Substitutions in a nanobody designed against a RidA family protein

The starting design was a 121-residue nanobody (VHH), modeled in complex with a RidA family protein from Alphaproteobacteria. All structures and binding effects described here were computed by prediction, and none was measured in a laboratory.

Target sequence: MHRKIRPAELRTNPNYSHGIEVAPGNRFLAVAGQTGQRPDGSVPDGIAAQADLAWANVLTVLRETGMGPEHIVHYTSYIVSGVDTGPYDEARLRHLGAARPASTKIIVAGLARPELLCEVQAFAAAPVGTEEPVV

Starting nanobody sequence: EVQLVESGGGLVQAGGFLRLSCELRGSTFQYYFVAWFRQAPGKEREFVAGMGVDAYYAEFVKGRFTISRDNAKSTVYLQMSSLKPEDTAIYFCARLLDDGDVDDPENYDYWGRGTQVTVSS

Folding the sequences together gives this model.
């Protein structure tokens, strides 16, 4: 388990940690930005469906290395300007479950394709010797 | 549709006990942060306590109130003890999804209708 850092001197937020400290002996995973794309490249309509897919895709990458949302250290949310962020936040918290990693949320002018409404990148860590999938 | 339903308010003597309940309906996600705010006549709503994964308390109620949750019932409880006349208010529950501060009512997306708590001398 990574140490959650929530200094009393900073503003309180229960939906993320101000920092996550990773001790020595951990392997790291960088998760490339995930969007609301299906494997065939199609993109569902609306932020709720895209956010659900983007987070599901993050979790899929984590599972390939025997990791889950509890191993996320930091994630960055990119949301296109003018999009209702509520459904994104709902999908995020649903996929995180009890995990509260460090977090950055950014409103952007656009993403690489005009139909994309959100993107999530993440870093995760797990102790070496934790079970990894056999490939 | 998401709904927050408060119950458990009433009239109680100073030094007494009351347990408020807030049921979250229309959602299956059990880790949402749910908070209690209160509003006395002529005052602004103020944060009392909230719980998601961890519990958070306003300084003025620490040691007297305890927040808990029952995820099977999608319900958050506020156990109030050592009640004082200044605790008299309408108590509201609300859900926070945003990354904003817990004590700012503007950050909450759904609100209950409130339950009256009256503490007599």
């Amino acid at each position: 388990m990574h140490r959650k850092i929530r200094p009393a001197e900073l503003r309180t937020n229960p939906n993320y940690s101000h920092g996550i400290e990773v001790a020595p002996g951990n392997r790291f995973l960088a998760v490339a930005g995930q969007t609301g794309q299906r494997p065939d490249g199609s993109v569902p309509d609306g932020i709720a469906a895209q956010a659900d897919l983007a987070w599901a895709n993050v979790l899929t990458v984590l599972r390939e290395t025997g990791m889950g949302p509890e191993h996320i250290v930091h994630y960055t949310s990119y949301i296109v300007s003018g999009v209702d962020t509520g459904p994104y936040d709902e999908a995020r918290l649903r996929h995180l479950g009890a995990a509260r990693p460090a977090s950055t949320k950014i409103i952007v002018a656009g993403l690489a394709r005009p139909e994309l409404l959100c993107e999530v990148q993440a870093f995760a860590a797990a102790p070496v010797g934790t079970e990894e999938p056999v490939v | 549709e998401v709904q927050l339903v408060e119950s458990g308010g009433g009239l109680v003597q100073a030094g007494g006990f009351l347990r408020l309940s807030c049921e979250l309906r229309g959602s299956t996600f059990q880790y949402y942060f749910v908070a209690w705010f209160r509003q006395a006549p002529g005052k602004e709503r103020e944060f009392v306590a909230g719980m998601g994964v961890d519990a958070y308390y306003a300084e003025f109620v620490k040691g007297r109130f305890t927040i808990s949750r029952d995820n099977a019932k999608s319900t958050v409880y506020l156990q109030m003890s050592s009640l004082k006349p200044e605790d008299t208010a309408i108590y509201f529950c609300a859900r926070l999804l945003d990354d904003g501060d817990v004590d700012d009512p503007e950050n909450y997306d759904y609100w209950g209708r409130g339950t009256q708590v009256t503490v007599s001398s």

Numbering runs sequentially along each chain and follows no antibody scheme. The nanobody spanned a target loop, Arg11 to Tyr16, and a target helix that included Asp89 to Arg94. In CDR1, Phe29, Tyr31 and Tyr32 covered the helix and the loop after it, while Phe33 rested on target Pro14. In CDR2, Val53 met target Ala98 and Arg100, and Asp54 and Tyr56 engaged target Arg6. CDR3 reached both the loop and the helix, with salt bridges from Arg95, Asp98, Asp99 and Asp101. Each new design was built on the best so far, called the working design, and compared with it.

Design 1. For L97V+N107E, both in CDR3, the predicted interface was about as good as that of the working design. Binder Leu97 had lain against target Asp89, Glu90 and Leu93, with backbone hydrogen bonds to Asn15 and Arg92. In a shifted pose, the shorter valine only grazed Asn15. Binder Glu107 formed a salt bridge with target Arg11, where asparagine had made no steady contact, but the bridges from binder Arg95 to Glu90 and Asp99 to Arg92 broke. Gains and losses may have cancelled, and neither substitution was kept.

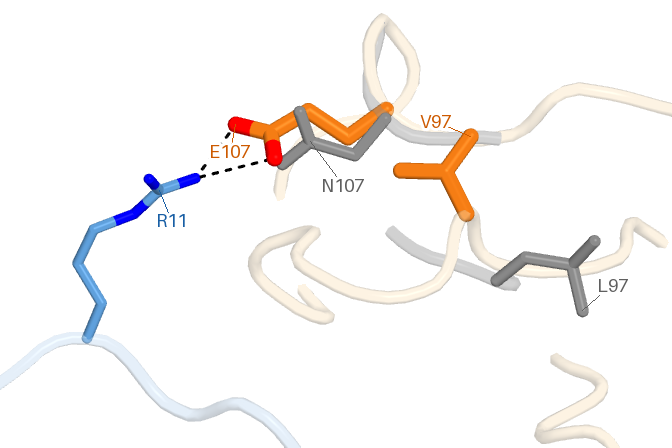
L97V+N107E near target Arg11, with the old binder laid onto the new pose, old side chains in gray, new ones in orange and target residues in blue. Only one of the repeated predictions is pictured each time, with dashes for its possible hydrogen bonds; the description keeps to bonds found in a majority of the models.

Design 2. The modeled complex suggested that F29D+L97S loosened binding. Binder Phe29 in CDR1 had covered target Leu93, Arg94 and Gly97, whereas aspartate reached only Arg94. Ser97 in CDR3 gave up the leucine's helix contacts, and binder Asp99 lost its hold on target Asn13, Tyr16 and Arg92. Both substitutions put small polar groups in place of hydrophobic ones, which probably left target Leu93 poorly covered. The pair was dropped.

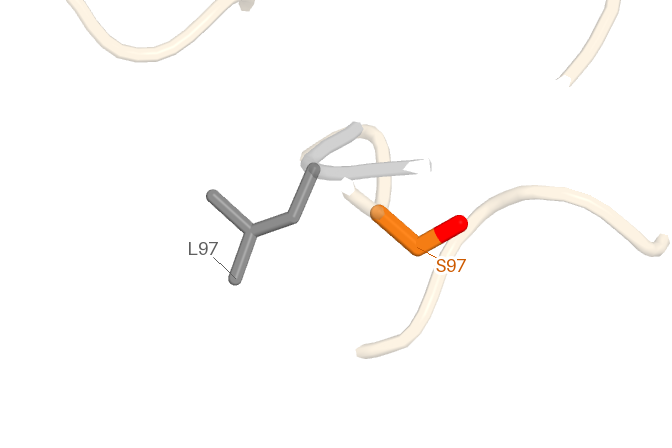
L97S, with the old binder laid onto the new pose and no target residue close enough to be drawn.

Design 3. With the working design as the baseline, D99T lowered predicted affinity. Binder Asp99 in CDR3 had formed salt bridges with target Arg92 and Lys105, touched Tyr16 and made a backbone hydrogen bond to Asn13. Threonine only brushed Asn13, Asn15 and Lys105, and the bridge from binder Arg95 to target Glu90 also disappeared. This lone substitution suggested that the basic site favored a negative charge, so Asp99 stayed.

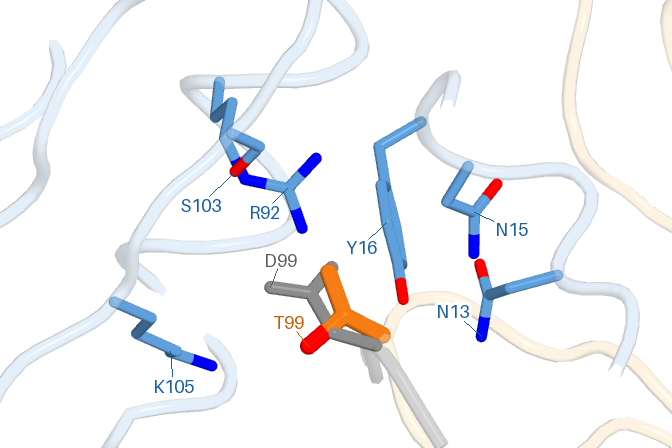
D99T among target Asn13, Asn15, Tyr16, Arg92, Ser103 and Lys105.

Design 4. The predicted interface for D98T+D103S, both in CDR3, was likely better than that of the working design. Binder Asp98 had bridged to target Lys105 but also sat close to the like-charged Asp89. Neutral Thr98 gave up both interactions, kept the backbone hydrogen bond to target Asn15 and added one to Asn13. Binder position 103 made no steady contact before or after. Elsewhere, binder Asp54 gained a salt bridge with target Lys4, and Val102 a backbone hydrogen bond with Thr12. Relief of repulsion was a plausible cause, though the substitutions were not tested apart. This became the working design.

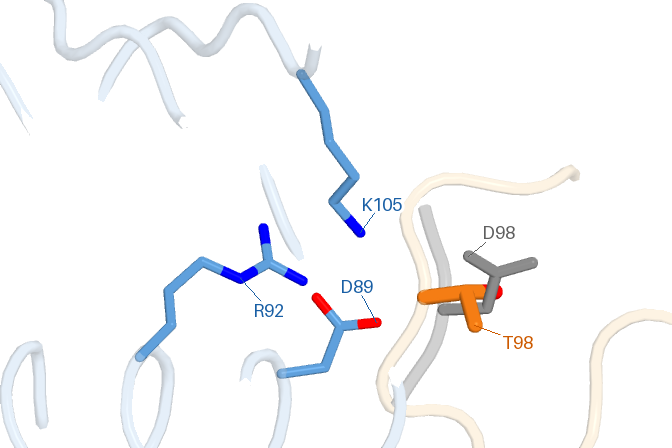
D98T beside target Asp89, Arg92 and Lys105.

Design 5. In the model, F33Y+V53Y loosened binding greatly. Tyr33 in CDR1 still rested on target Pro14, as phenylalanine had. In CDR2, Tyr53 kept the valine's contact with target Ala98 but not with Arg100. Binder Tyr31 moved from Ala98 to Arg94, Asp54 lost its bridge to Lys4, and Leu96 lost a backbone hydrogen bond to Asn15. The added bulk may have displaced these neighbors, but the blame could not be divided. Neither tyrosine was kept.

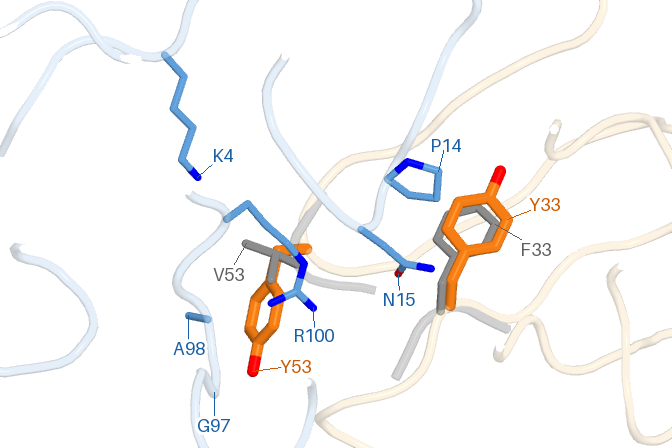
F33Y+V53Y with target Lys4, Pro14, Asn15, Gly97, Ala98 and Arg100.

Design 6. Against the working design, Y31M+L96A was predicted to lower affinity. Binder Tyr31 in CDR1 had lain over target Gly97 and Ala98, its backbone bonded to Arg100, while methionine settled against Leu93 and Arg94 instead. In CDR3, Leu96 had touched target Pro14 and bonded to Asn15, but alanine held no steady contact. Binder Tyr32 and Leu97 both came away from target Leu93. Weaker anchoring in both loops probably contributed, and the pair was discarded.

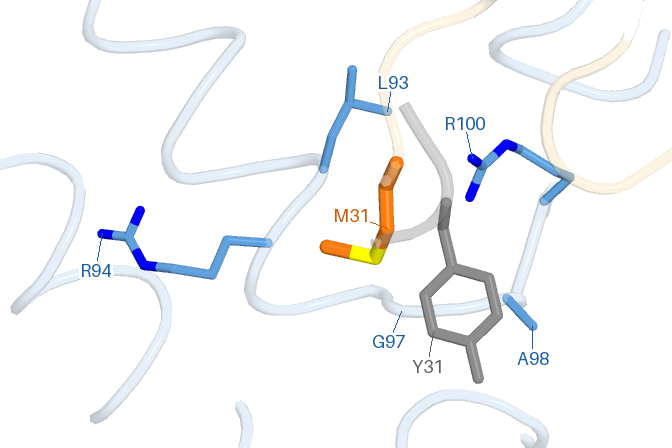
Y31M near target Leu93, Arg94, Gly97, Ala98 and Arg100.

Design 7. For Y31P+Y32R in CDR1, the predicted interface was far worse than that of the working design. Binder Pro31 retained target Gly97 and the backbone bond to Arg100 but lost Ala98. Arg32 replaced the tyrosine's hydrogen bond to target Glu90 with a salt bridge and no longer covered Leu93. In CDR3, the backbone bonds from Leu96 to Asn15 and Leu97 to Arg92 were lost. The new charge pair apparently could not offset the removal of the aromatic rings or the constraint of proline. The working design stood.

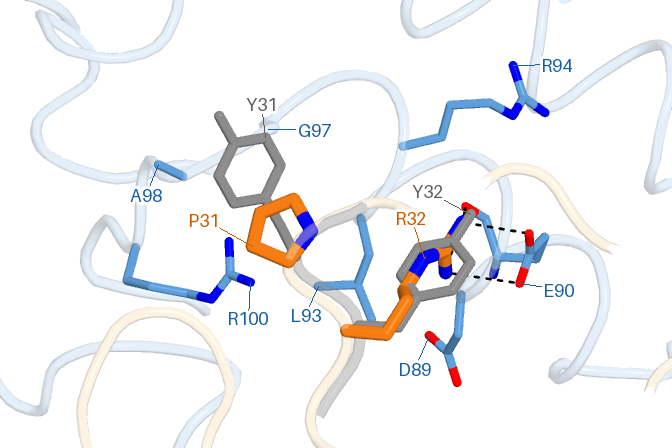
Y31P+Y32R beside target Glu90, Leu93, Gly97, Ala98 and Arg100.

Design 8. Modeling suggested that Y31P+F33I, also in CDR1, weakened binding sharply. The pair removed the binder rings that had met target Gly97, Ala98 and Pro14. No reliable pose emerged, so there were no new contacts to explain the result, and the design was set aside.

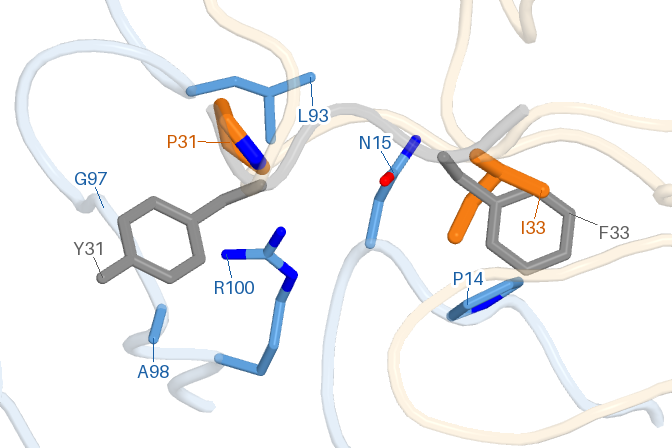
Y31P+F33I with target Pro14, Asn15, Leu93, Gly97, Ala98 and Arg100.

Design 9. Relative to the working design, L97M left predicted affinity near baseline. Like leucine, binder Met97 lay against target Glu90 and Leu93 and bonded to Arg92 through its backbone, and it also reached Asp89. A flexible hydrophobic side chain of similar size seemed to suit the helix equally well. Leu97 was retained.

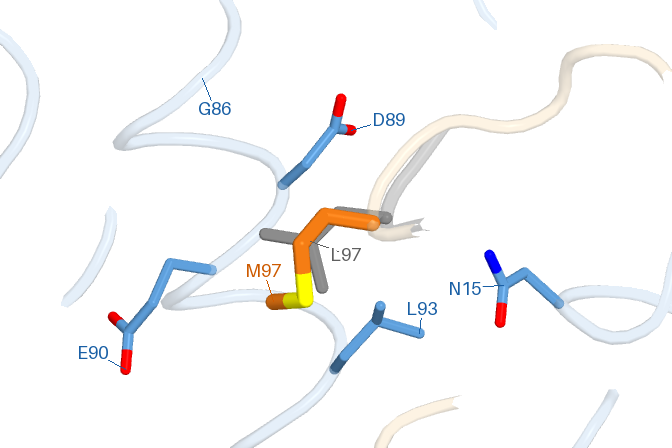
L97M near target Asn15, Gly86, Asp89, Glu90 and Leu93.

Design 10. The predicted interface for L97R+D99Y in CDR3 fell far below that of the working design. Binder Leu97 had covered target Leu93, and Asp99 had paired with target Arg92. The model could not place this variant with confidence. Adding a positive charge and removing a negative one near Arg92 may have been unfavorable, but no contacts could confirm it. Both substitutions were dropped.

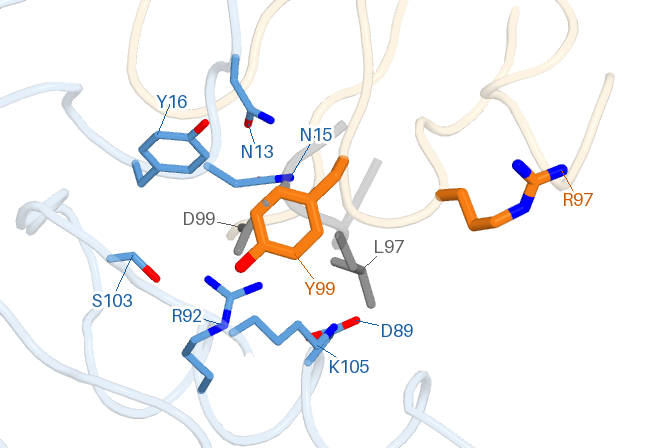
L97R+D99Y among target Asn13, Asn15, Tyr16, Asp89, Arg92 and Lys105.

Design 11. The modeled complex suggested that L96N in CDR3 tightened binding. Binder Asn96 kept the backbone hydrogen bond to target Asn15 but gave up the leucine's contact with Pro14. Binder Asp101 gained contact with target Thr12, while Thr98 and Gly100 lost backbone bonds to Asn13 and Asp99 came close to the like-charged Asp89. These contacts did not clearly explain the gain, although a polar amide may suit the edge of this asparagine-rich loop. Asn96 entered the working design.

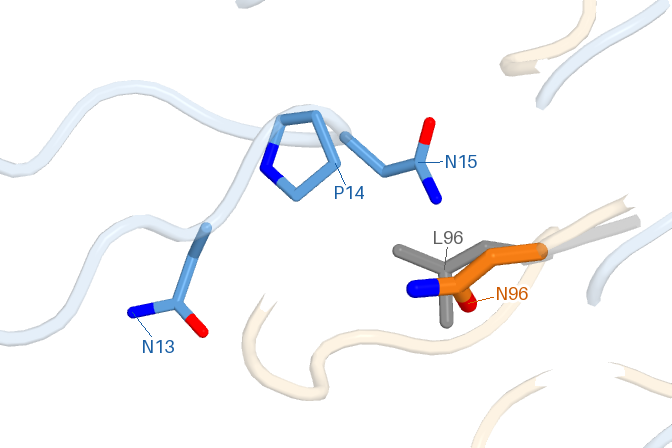
L96N beside target Asn13, Pro14 and Asn15.

Design 12. With the working design as the baseline, F33I+V53E lowered predicted affinity severely. Binder Phe33 had rested on target Pro14, and Val53 on Ala98 and Arg100. Glutamate might in principle have paired with Arg100, but the predicted pose was too uncertain to interpret. F33I had also been part of design 8, which raised suspicion of it without isolating its effect. Neither substitution was kept.

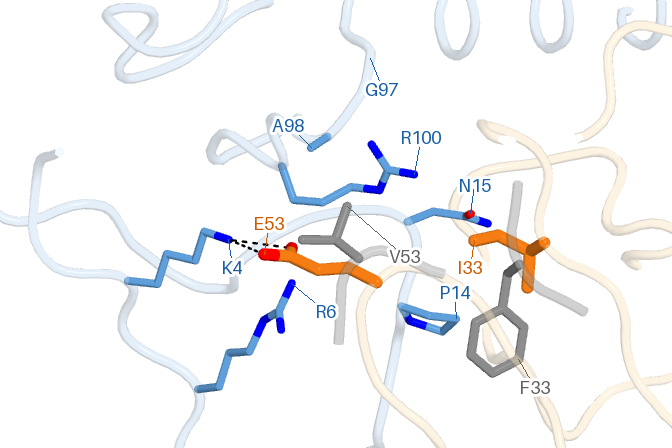
F33I+V53E with target Lys4, Arg6, Pro14, Asn15, Ala98 and Arg100.

Design 13. For D99F+G100Q in CDR3, the predicted interface was much poorer than that of the working design. Binder Asp99 had bridged target Arg92 and Lys105, and Gly100 had skimmed Thr12, Asn13 and Pro14. No dependable complex was obtained. Loss of the acidic group, as in designs 3 and 10, was a likely contributor, and replacing glycine may also have strained the loop. The pair was discarded.

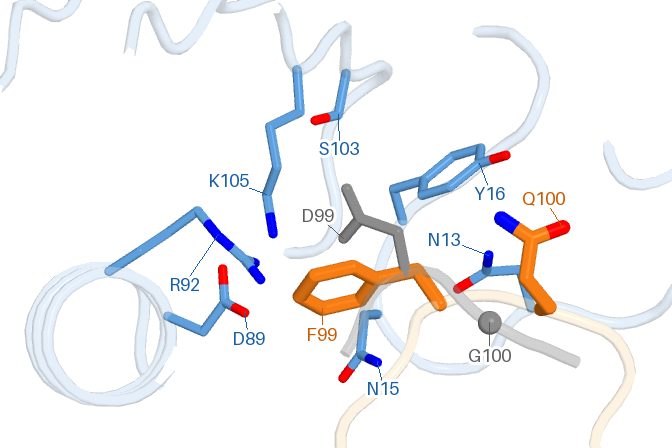
D99F+G100Q among target Asn13, Asn15, Tyr16, Asp89, Arg92 and Lys105.

Design 14. The model suggested that G52N in CDR2 left binding essentially unchanged. Binder Gly52 had made no steady contact, whereas asparagine hydrogen-bonded to the backbone of target Pro14. Neighboring Val53 lost contact with target Arg100, which may have offset the new bond. The working design stayed as it was.

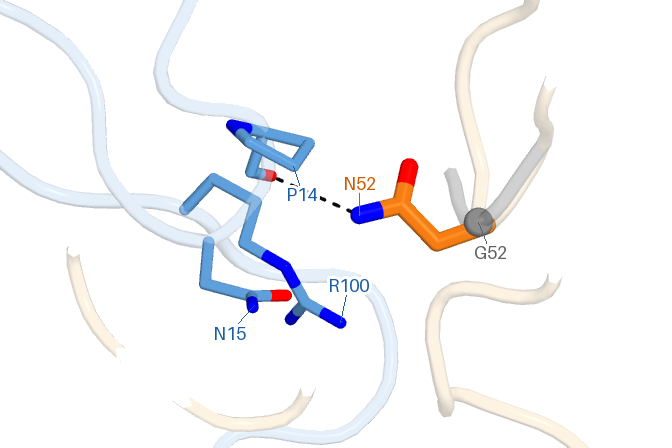
G52N near target Pro14, Asn15 and Arg100.

Design 15. Against the working design, G52N+L97V raised predicted affinity. Binder Asn52 again bonded to the backbone of target Pro14. Val97 kept the leucine's contact with Leu93 and its backbone bond to Arg92, and touched Asp89 in place of Glu90. Binder Phe29 regained target Leu93, Arg94 and Gly97, while Tyr32 lost a hydrogen bond to Glu90, Val53 left Arg100 and Asp101 eased off Thr12. Since G52N alone had been neutral, valine seemed to tip the balance, perhaps by letting CDR1 settle onto the helix. Design 1 had shown no gain with valine, so the benefit probably depended on the other substitutions. Both were carried forward.

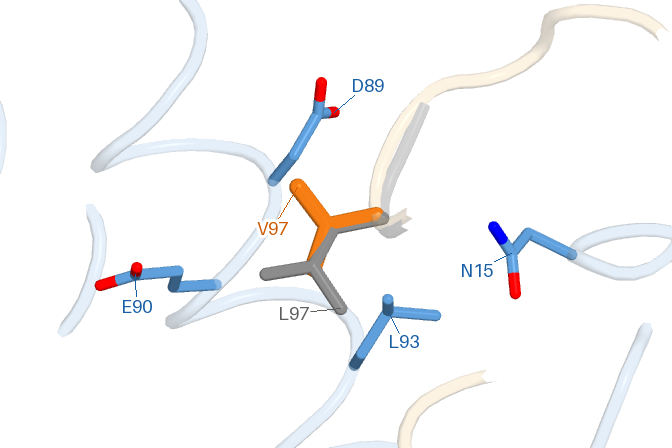
L97V beside target Asn15, Asp89, Glu90 and Leu93.

Design 15 was the best overall. It carried G52N+L96N+L97V+D98T+D103S, and its confidently modeled interface was predicted to be far better than that of the starting design.

Final nanobody sequence: EVQLVESGGGLVQAGGFLRLSCELRGSTFQYYFVAWFRQAPGKEREFVAGMNVDAYYAEFVKGRFTISRDNAKSTVYLQMSSLKPEDTAIYFCARNVTDGDVSDPENYDYWGRGTQVTVSS

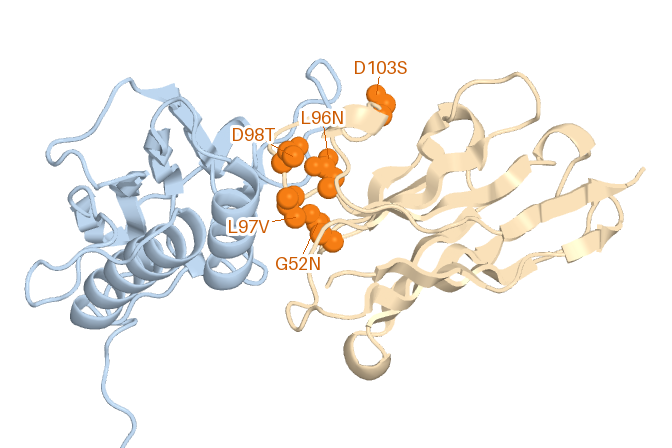
The whole final complex, with the target in pale blue, the binder in pale orange and side chains that differ from the start as orange spheres.

For this target, the predictions favored a binder that held both the helix and the loop around Pro14. On the helix side they favored aromatic residues at binder positions 29, 31 and 32, and a hydrophobic residue at 97 against target Leu93. Leucine and methionine performed alike there, and valine did better in the final setting. On the loop side they favored Phe33, Tyr56 and Val102 around target Pro14, with Asn96 and neutral Thr98 bonding to Asn15 through their backbones and Asn52 reaching the backbone of Pro14. The favored charges were binder Asp99 facing Arg92 and Lys105, Asp54 facing Lys4 and Arg6, and Arg95 facing Glu90.

The predictions most clearly disfavored removing the acid at binder position 99. They also disfavored replacing the CDR1 aromatics, putting tyrosine or glutamate in place of Val53, and putting serine or arginine at 97, though these were seen only in paired substitutions. An acid at 98, close to target Asp89, appeared better avoided, and a new salt bridge or hydrogen bond was not enough by itself to improve predicted binding.